# Side-chain preferences of a nanobody against a DUF4170 protein

## The starting interface

The starting design was a 123-residue nanobody directed against a DUF4170 domain-containing protein from Sphingomonas. Both chains are numbered sequentially, without an antibody numbering scheme.

Target sequence: MSKMHLVFGGRVSDPQTLDFVDLKEVDLVGLFPDYESAEKAWRAAAQRTVDDAEMKYVVVPLHRLLEPELK

Starting nanobody: QVQLQESGGGLVQAGGSLRLSCTASGRTDNVILAGWFRQAPGKDREFVAAILIRTGTSDNAGSVKGRFTISRDNAKNTVYLQMNSLKPEDTAVYYCAALSPSRYSLTGIKSYWGQGTQVTVSS

Predicted starting complex, target first:
Amino acid sequence: MSKMHLVFGGRVSDPQTLDFVDLKEVDLVGLFPDYESAEKAWRAAAQRTVDDAEMKYVVVPLHRLLEPELK
Amino acid sequence: QVQLQESGGGLVQAGGSLRLSCTASGRTDNVILAGWFRQAPGKDREFVAAILIRTGTSDNAGSVKGRFTISRDNAKNTVYLQMNSLKPEDTAVYYCAALSPSRYSLTGIKSYWGQGTQVTVSS
Repeated sequence: MSKMHLVFGGRVSDPQTLDFVDLKEVDLVGLFPDYESAEKAWRAAAQRTVDDAEMKYVVVPLHRLLEPELK
Repeated sequence: QVQLQESGGGLVQAGGSLRLSCTASGRTDNVILAGWFRQAPGKDREFVAAILIRTGTSDNAGSVKGRFTISRDNAKNTVYLQMNSLKPEDTAVYYCAALSPSRYSLTGIKSYWGQGTQVTVSS
């Protein structure tokens, strides 16, 4: 069973956190059918913004919406 | 905080159609993805379809491709699941879900769920 992954990112106020400064300006990279394709897209997005240390990208596995919230 | 309310479920014969609606209220302006999941009796909840709210880009699980279409109406804070060519194996409780980025989440996201709506497909 393939597991869909969401890739998105945006500007953060602290490079060591995921504290997005403007949630309406996040870059929605896309939905991907498996982790491998999502990782490739994540890596491409990170490389495109390598000169901007405040841009961060994340991969979110959608199957984790089926589990208890970790936080 | 986001609240989600599903509607449109019911009983339908195999081959028929239903349209589910999911209306969001509360702090909906930060929602980036909405989608549908389903859970049949005795089975795990599984992904059905998702749509990126800002672009309209969508994707479906392989088992429903060509039969189900997810769409959005941002003015109404509503997403739809059009279900065509329904089969008995589509019988399940269908849940709406939404994701928003979170400034203080360790995962960078916060998820919200509706209460579910029953879809029953008779043969």

All structures and binding effects described here were inferred by computation, not observed.

The nanobody lay across a largely hydrophobic surface. Its CDR1 residues Ile32 and Leu33 and its CDR2 residue Leu52 rested on the target's strands, while framework residues Phe37, Arg45 and Trp113 met the target's helical Leu66. CDR3 reached from target Phe8 to the loop containing Asp19 and Phe20. Each mutant was built from, and compared with, the best design so far, called the incumbent.

## CDR3 and the neighbouring loops

The first mutant combined L52V with P101S. Binder Leu52 had rested against target Gly30, and Pro101 against target Phe8, Leu23 and Val26. The pair was predicted to impair binding and was discarded. No reliable pose emerged. A polar serine probably suited that hydrophobic patch poorly, although the shorter valine could also have contributed.

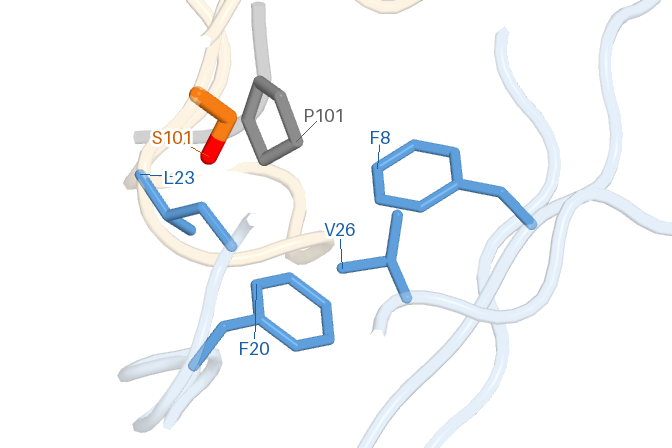
P101S overlaid on the earlier pose beside target Phe8, Phe20, Leu23 and Val26, with the old side chain gray, the new one orange and target residues blue. Only one of the repeated predictions is pictured each time, with dashes for its possible hydrogen bonds; the discussion ignores those that don't recur across predictions.

L106E replaced a CDR3 leucine that only grazed target Leu18. It was computed to be favorable, and the mutant became the incumbent. Glu106 also barely reached Leu18, but binder Leu33 now met target Leu62, Trp113 met target Glu67, and Tyr104 formed a backbone hydrogen bond with target Asp19. Binder Arg54 lost its bond to the target's Val26 backbone. A charged side chain may suit this peripheral site better than a leucine with little to bury itself against.

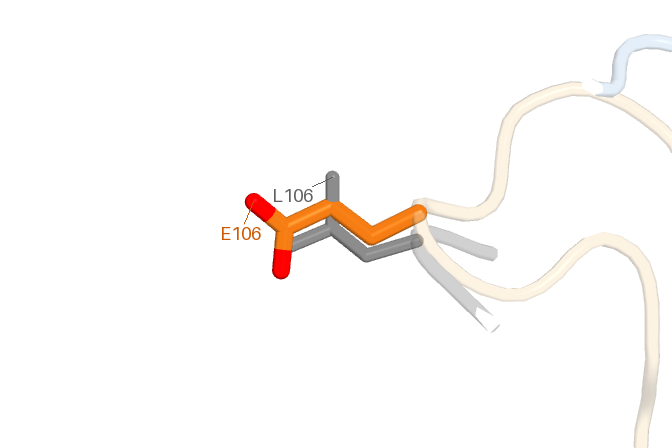
L106E, with no target residue near enough to be drawn.

A97D and S105N altered two CDR3 residues in marginal contact with target Leu66 and Leu18, respectively. By the model, this mutant was less likely to bind, and it was set aside. Asp97 skimmed target Leu65 and Asn105 had no stable partner. The binder's Leu33 lost target Leu62, Leu52 lost Gly30, and Tyr104 lost its bond to Asp19. A carboxylate beside the helical leucines may have been costly, but neither replacement was tested alone.

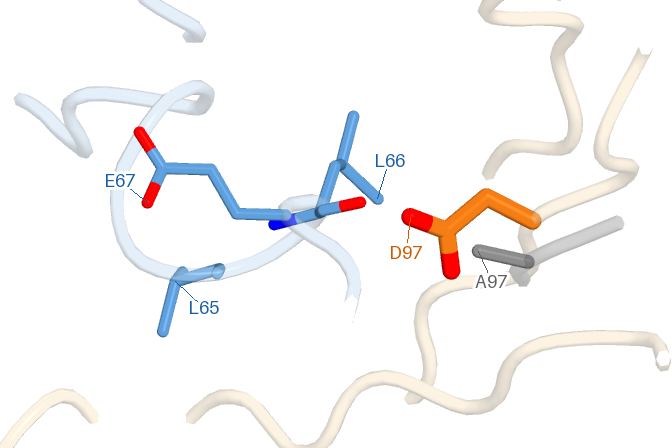
A97D near target Leu65, Leu66 and Glu67.

## CDR1 and the target's strands

S105N appeared again with I32P, which replaced an isoleucine lying on target Leu6, Phe8 and Leu28. The combination was predicted to destabilize the complex severely and was rejected. The model found no dependable binding mode. Proline would remove much of the packing surface and constrain the CDR1 backbone, though a cost from Asn105 could not be excluded.

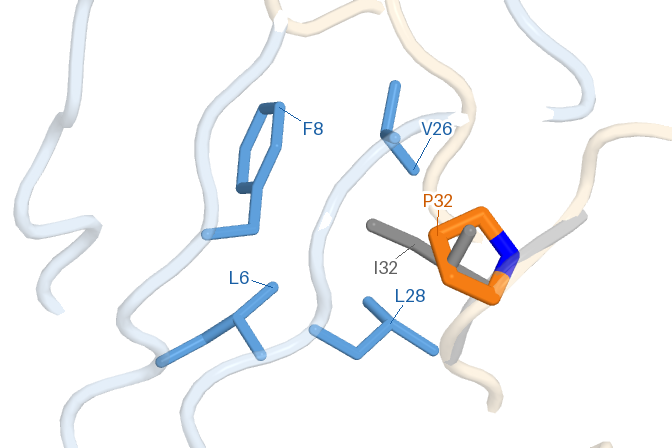
I32P overlaid on the earlier pose, with target Leu6, Phe8, Val26 and Leu28.

I32P was then paired with R54I. Besides Ile32 on the strands, this removed a CDR2 arginine that hydrogen-bonded to the target's Leu23 backbone and lay against Leu28. The result was computed to be highly unfavorable, so the incumbent stayed. Again no pose was convincing. The proline shared by both mutants was a natural suspect, but isoleucine also lacks the side-chain donors that let arginine bind a backbone carbonyl.

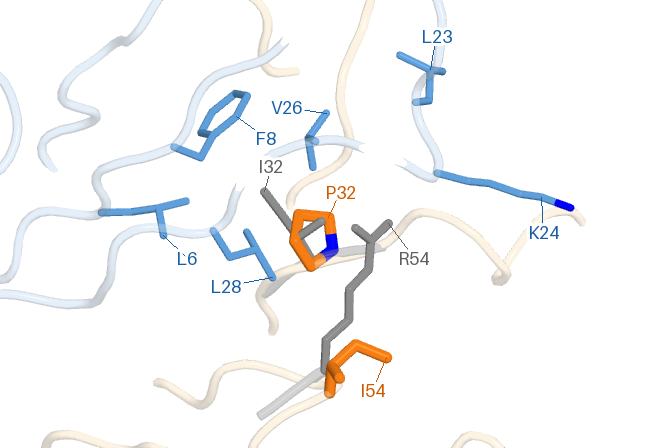
R54I and I32P overlaid on the earlier pose, with target Leu6, Phe8, Leu23, Lys24, Val26 and Leu28.

## The rim near target Leu18 and Asp19

S102V and Y104F came next. Binder Ser102 had brushed target Leu18, Asp19, Phe20 and Leu23, while Tyr104 leaned on Asp19 and shared a backbone hydrogen bond with it. Together the replacements were predicted to improve binding, and both were retained. Val102 only brushed Leu23, and Phe104 kept the backbone bond. Both hydroxyls were evidently dispensable, but the contacts did not explain the gain.

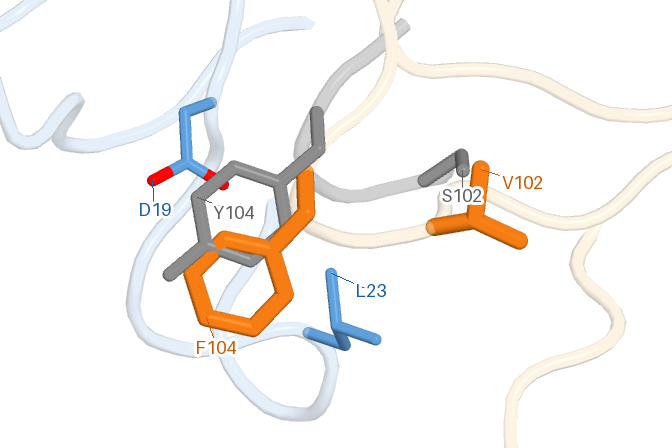
S102V and Y104F with target Asp19 and Leu23.

The following mutant carried S58I and E106W, at binder positions in faint contact with target Leu31 and Leu18, respectively. It was computed to be unfavorable and was dropped. Ile58 found no lasting partner, and Trp106 still only grazed Leu18. Binder Leu33 lost target Leu6, and Arg54 lost its packing against target Lys24. The added hydrophobic bulk apparently had nowhere to go, consistent with the earlier preference for glutamate over leucine at 106.

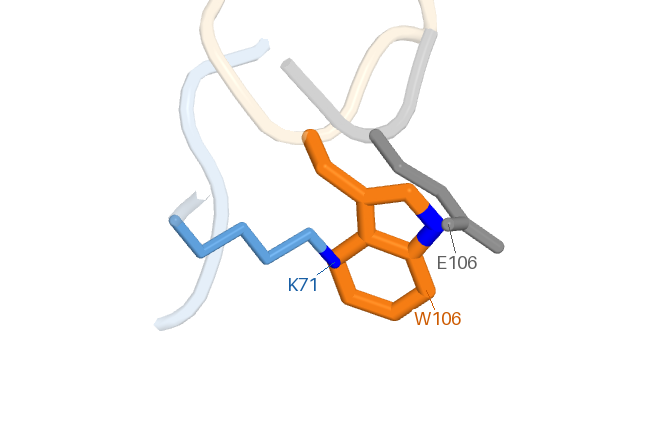
E106W near target Lys71.

D59M and F104R exchanged an aspartate resting on target Met4 and the phenylalanine whose backbone bonded to target Asp19. Binding was predicted to be impaired, and neither was kept. Met59 reached target Leu31 as well as Met4, but Arg104 lost the hydrogen bond and formed no salt bridge with Asp19. Binder Ile32, Leu33 and Arg103 lost target Phe8, Leu62 and Val21, respectively. These losses probably outweighed the methionine's extra reach.

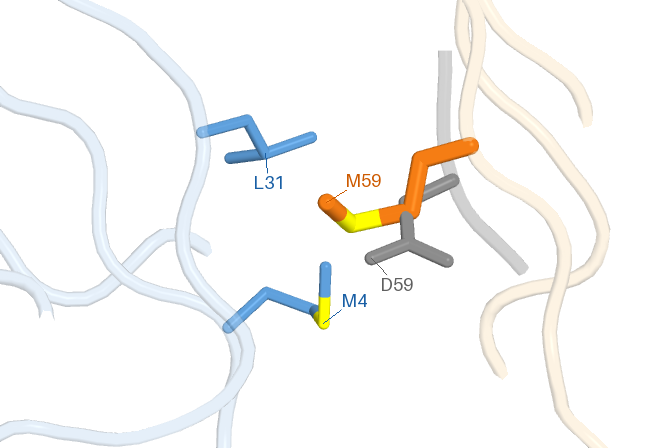
D59M with target Met4 and Leu31.

## The hydrophobic face and its polar border

R54Q and I109L were introduced together. Binder Arg54 had bonded to the target's Leu23 backbone and lain along Lys24 and Leu28, while Ile109 covered target Phe8 and Val60. By the model, the mutant was much less likely to bind, and the incumbent stood. Gln54 held no steady contact, and Leu109 kept only Phe8. CDR1 lost contacts with target Leu6, Phe8 and Leu23, although binder Leu33 gained target Leu31 and Leu52 gained Leu28. Arginine's reach, isoleucine's branching, or both seem to have mattered.

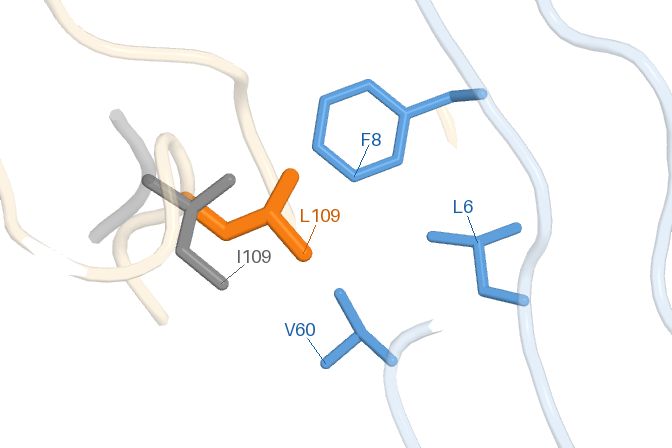
I109L with target Leu6, Phe8 and Val60.

N30S and R103V changed two binder residues that touched target Leu23. Arg103 also formed a salt bridge with target Asp19, bonded to the Phe20 backbone and lay against Val21. The pair was predicted to destabilize the complex greatly and was not carried forward. No trustworthy pose remained. Valine can supply neither of arginine's polar interactions, a plausible cause, though the serine's share was unknown.

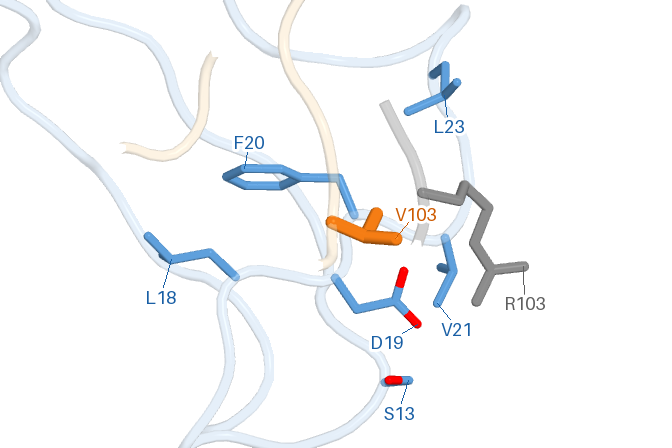
R103V overlaid on the earlier pose, with target Ser13, Leu18, Asp19, Phe20, Val21 and Leu23.

The single replacement L99F enlarged a CDR3 residue that sat against target Leu65. It was computed to be strongly unfavorable, and leucine was kept. Phe99 still touched Leu65, but binder Arg54 lost its packing on target Lys24 and Leu28, and Arg103 lost target Val21. Binder Leu52 gained target Leu28, and Arg54 regained the Val26 backbone bond. Such distant changes suggested that the ring was too bulky and shifted the nanobody.

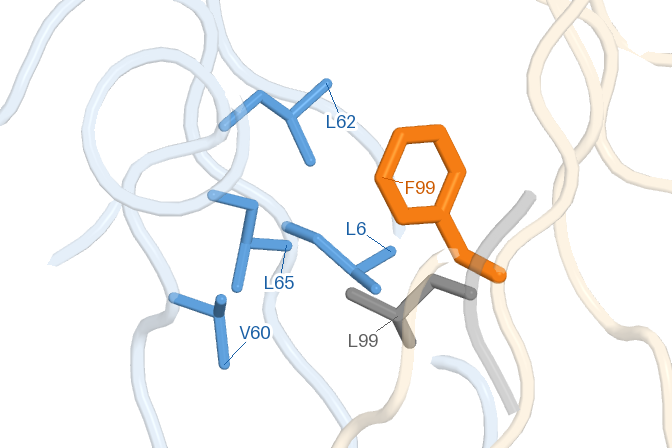
L99F among target Leu6, Val60, Leu62 and Leu65.

L52I and P101L revisited the first pair of positions. In the incumbent, Leu52 touched target Gly30 and Leu31, and Pro101 touched target Leu23 and Val26. This mutant was predicted to stabilize the complex and became the new incumbent. Ile52 added target Leu6 and Leu28, while Leu101 added Phe8, which binder Ile32 relinquished. Both seemed to cover the hydrophobic face more fully than their predecessors, or than the smaller valine and serine could have, but the credit could not be divided.

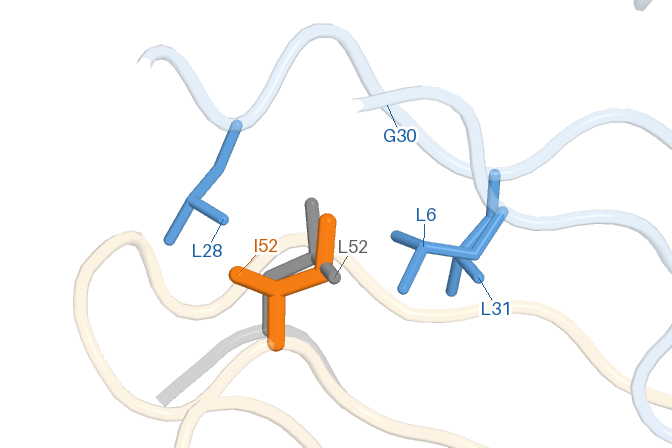
L52I with target Leu6, Leu28, Gly30 and Leu31.

## CDR3 along the target's loop

S58A and T107E altered binder residues that scarcely reached target Leu31 and Leu18, respectively. The model judged the mutant more likely to bind, and both replacements were adopted. The new side chains remained marginal, but binder Glu106 gained a hydrogen bond with target Leu18, backbone to backbone, while Leu99 lost target Leu65. The benefit may have come indirectly, through the seating of CDR3.

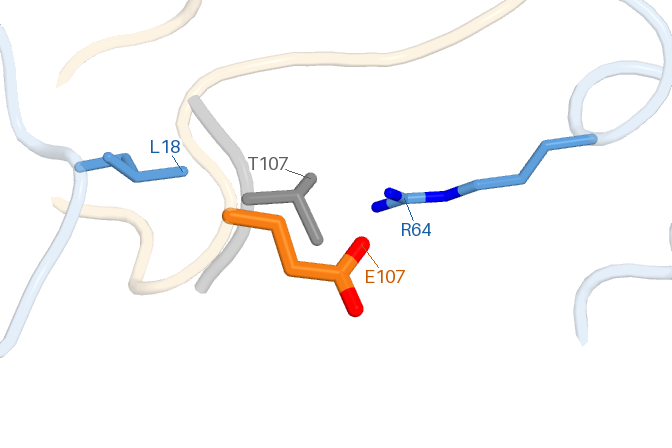
T107E with target Leu18 and Arg64.

L33F and L101E replaced two binder leucines, the first lying on target Leu6 and Leu62, the second on Phe8, Leu23 and Val26. They were predicted to impair binding severely and were rejected. The model offered no credible pose. Burying a carboxylate in that patch would be expensive, in keeping with the earlier serine mutant, and Phe33 may have added crowding.

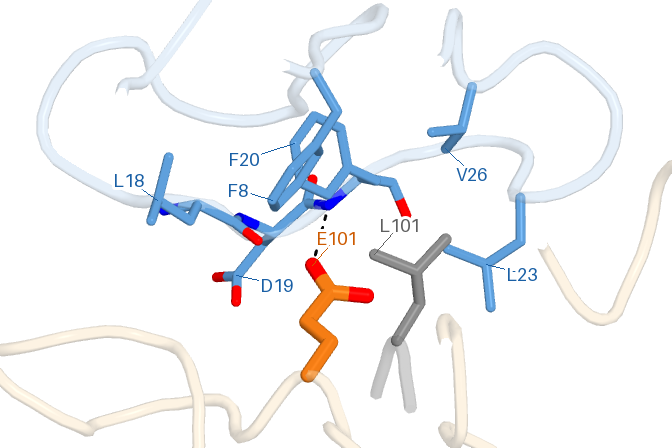
L101E overlaid on the earlier pose, with target Phe8, Leu18, Asp19, Phe20, Leu23 and Val26.

F104G removed the side chain of a residue that held target Asp19 through a backbone hydrogen bond. It was computed to be unfavorable, and phenylalanine stayed. Gly104 preserved the bond, and binder Arg54 gained one to the target's Val26 backbone, so the contacts did not account for the decline. The ring may help to shape CDR3, a role that flexible glycine, and perhaps the earlier arginine, would fill less well.

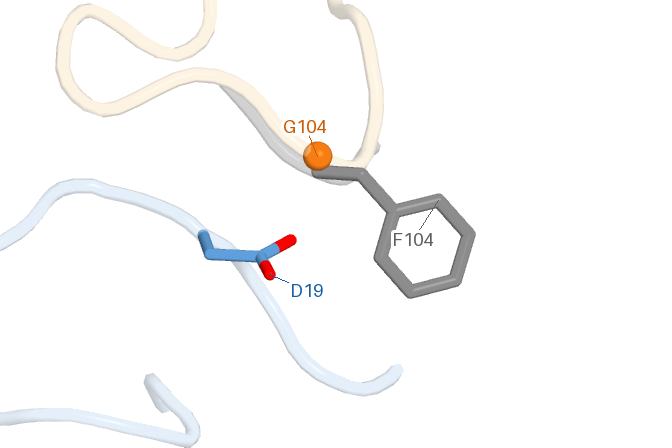
F104G beside target Asp19.

R103K was combined with S105F. Binder Arg103 had engaged target Asp19, Phe20, Val21 and Leu23, whereas Ser105 only skirted Leu18 and Asp19. By the model, binding became far less likely, and the mutant was discarded. Lys103 touched Leu23 and bonded to the Val21 backbone, but lacked the salt bridge and the Phe20 bond. Phe105 had no stable partner. Binder Glu106 lost its bond to target Leu18 and Phe37 lost target Leu65, despite scattered gains elsewhere. Positive charge alone apparently could not substitute for the guanidinium group, although Phe105 may also have disturbed the loop.

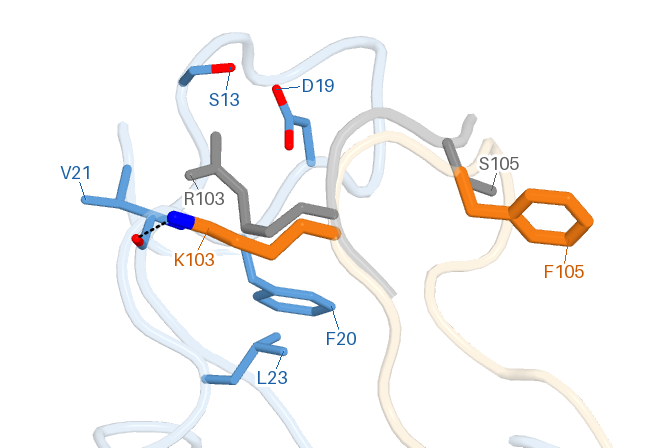
R103K and S105F with target Ser13, Asp19, Phe20, Val21 and Leu23.

## What the target favors

The best design carried L52I, S58A, P101L, S102V, Y104F, L106E and T107E. It was predicted to bind far better than the starting nanobody, with a confidently modelled interface.

Final nanobody: QVQLQESGGGLVQAGGSLRLSCTASGRTDNVILAGWFRQAPGKDREFVAAIIIRTGTADNAGSVKGRFTISRDNAKNTVYLQMNSLKPEDTAVYYCAALSLVRFSEEGIKSYWGQGTQVTVSS

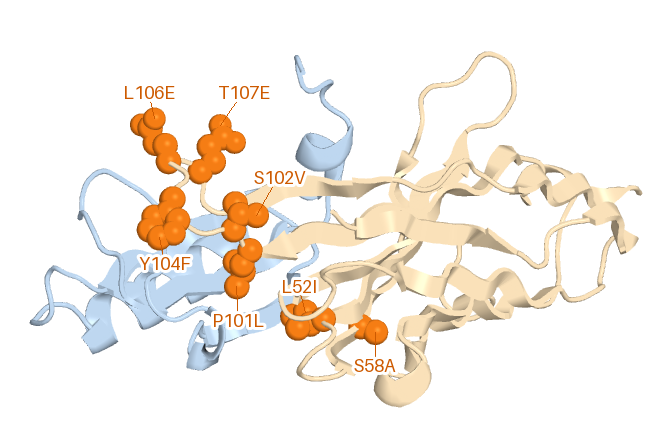
The final complex, with the target pale blue, the binder pale orange and side chains that differ from the start as orange spheres.

The predictions favored well-fitted aliphatic side chains over the target's hydrophobic face: binder Ile32 on Leu28, Leu33 on Leu6 and Leu62, Ile52 across the strands, Leu101 on Phe8, Leu23 and Val26, and Ile109 on Phe8 and Val60. Framework Phe37, Arg45, Phe47 and Trp113, never varied, covered target Met4, Leu62, Leu65 and Leu66.

At the border, the model favored binder Arg54 for the target's Leu23 and Lys24 backbone, and Arg103 for Asp19 and the Phe20 backbone. The rim did best with an aromatic residue at binder position 104, small residues at 58 and 105, and glutamates at 106 and 107.

Single replacements argued against phenylalanine at 99, glycine at 104 and leucine at 106. Paired replacements argued, less decisively, against proline at 32, aspartate at 97, polar or charged residues at 101, the loss of either arginine, and hydrophobic bulk at rim positions with nothing to pack against.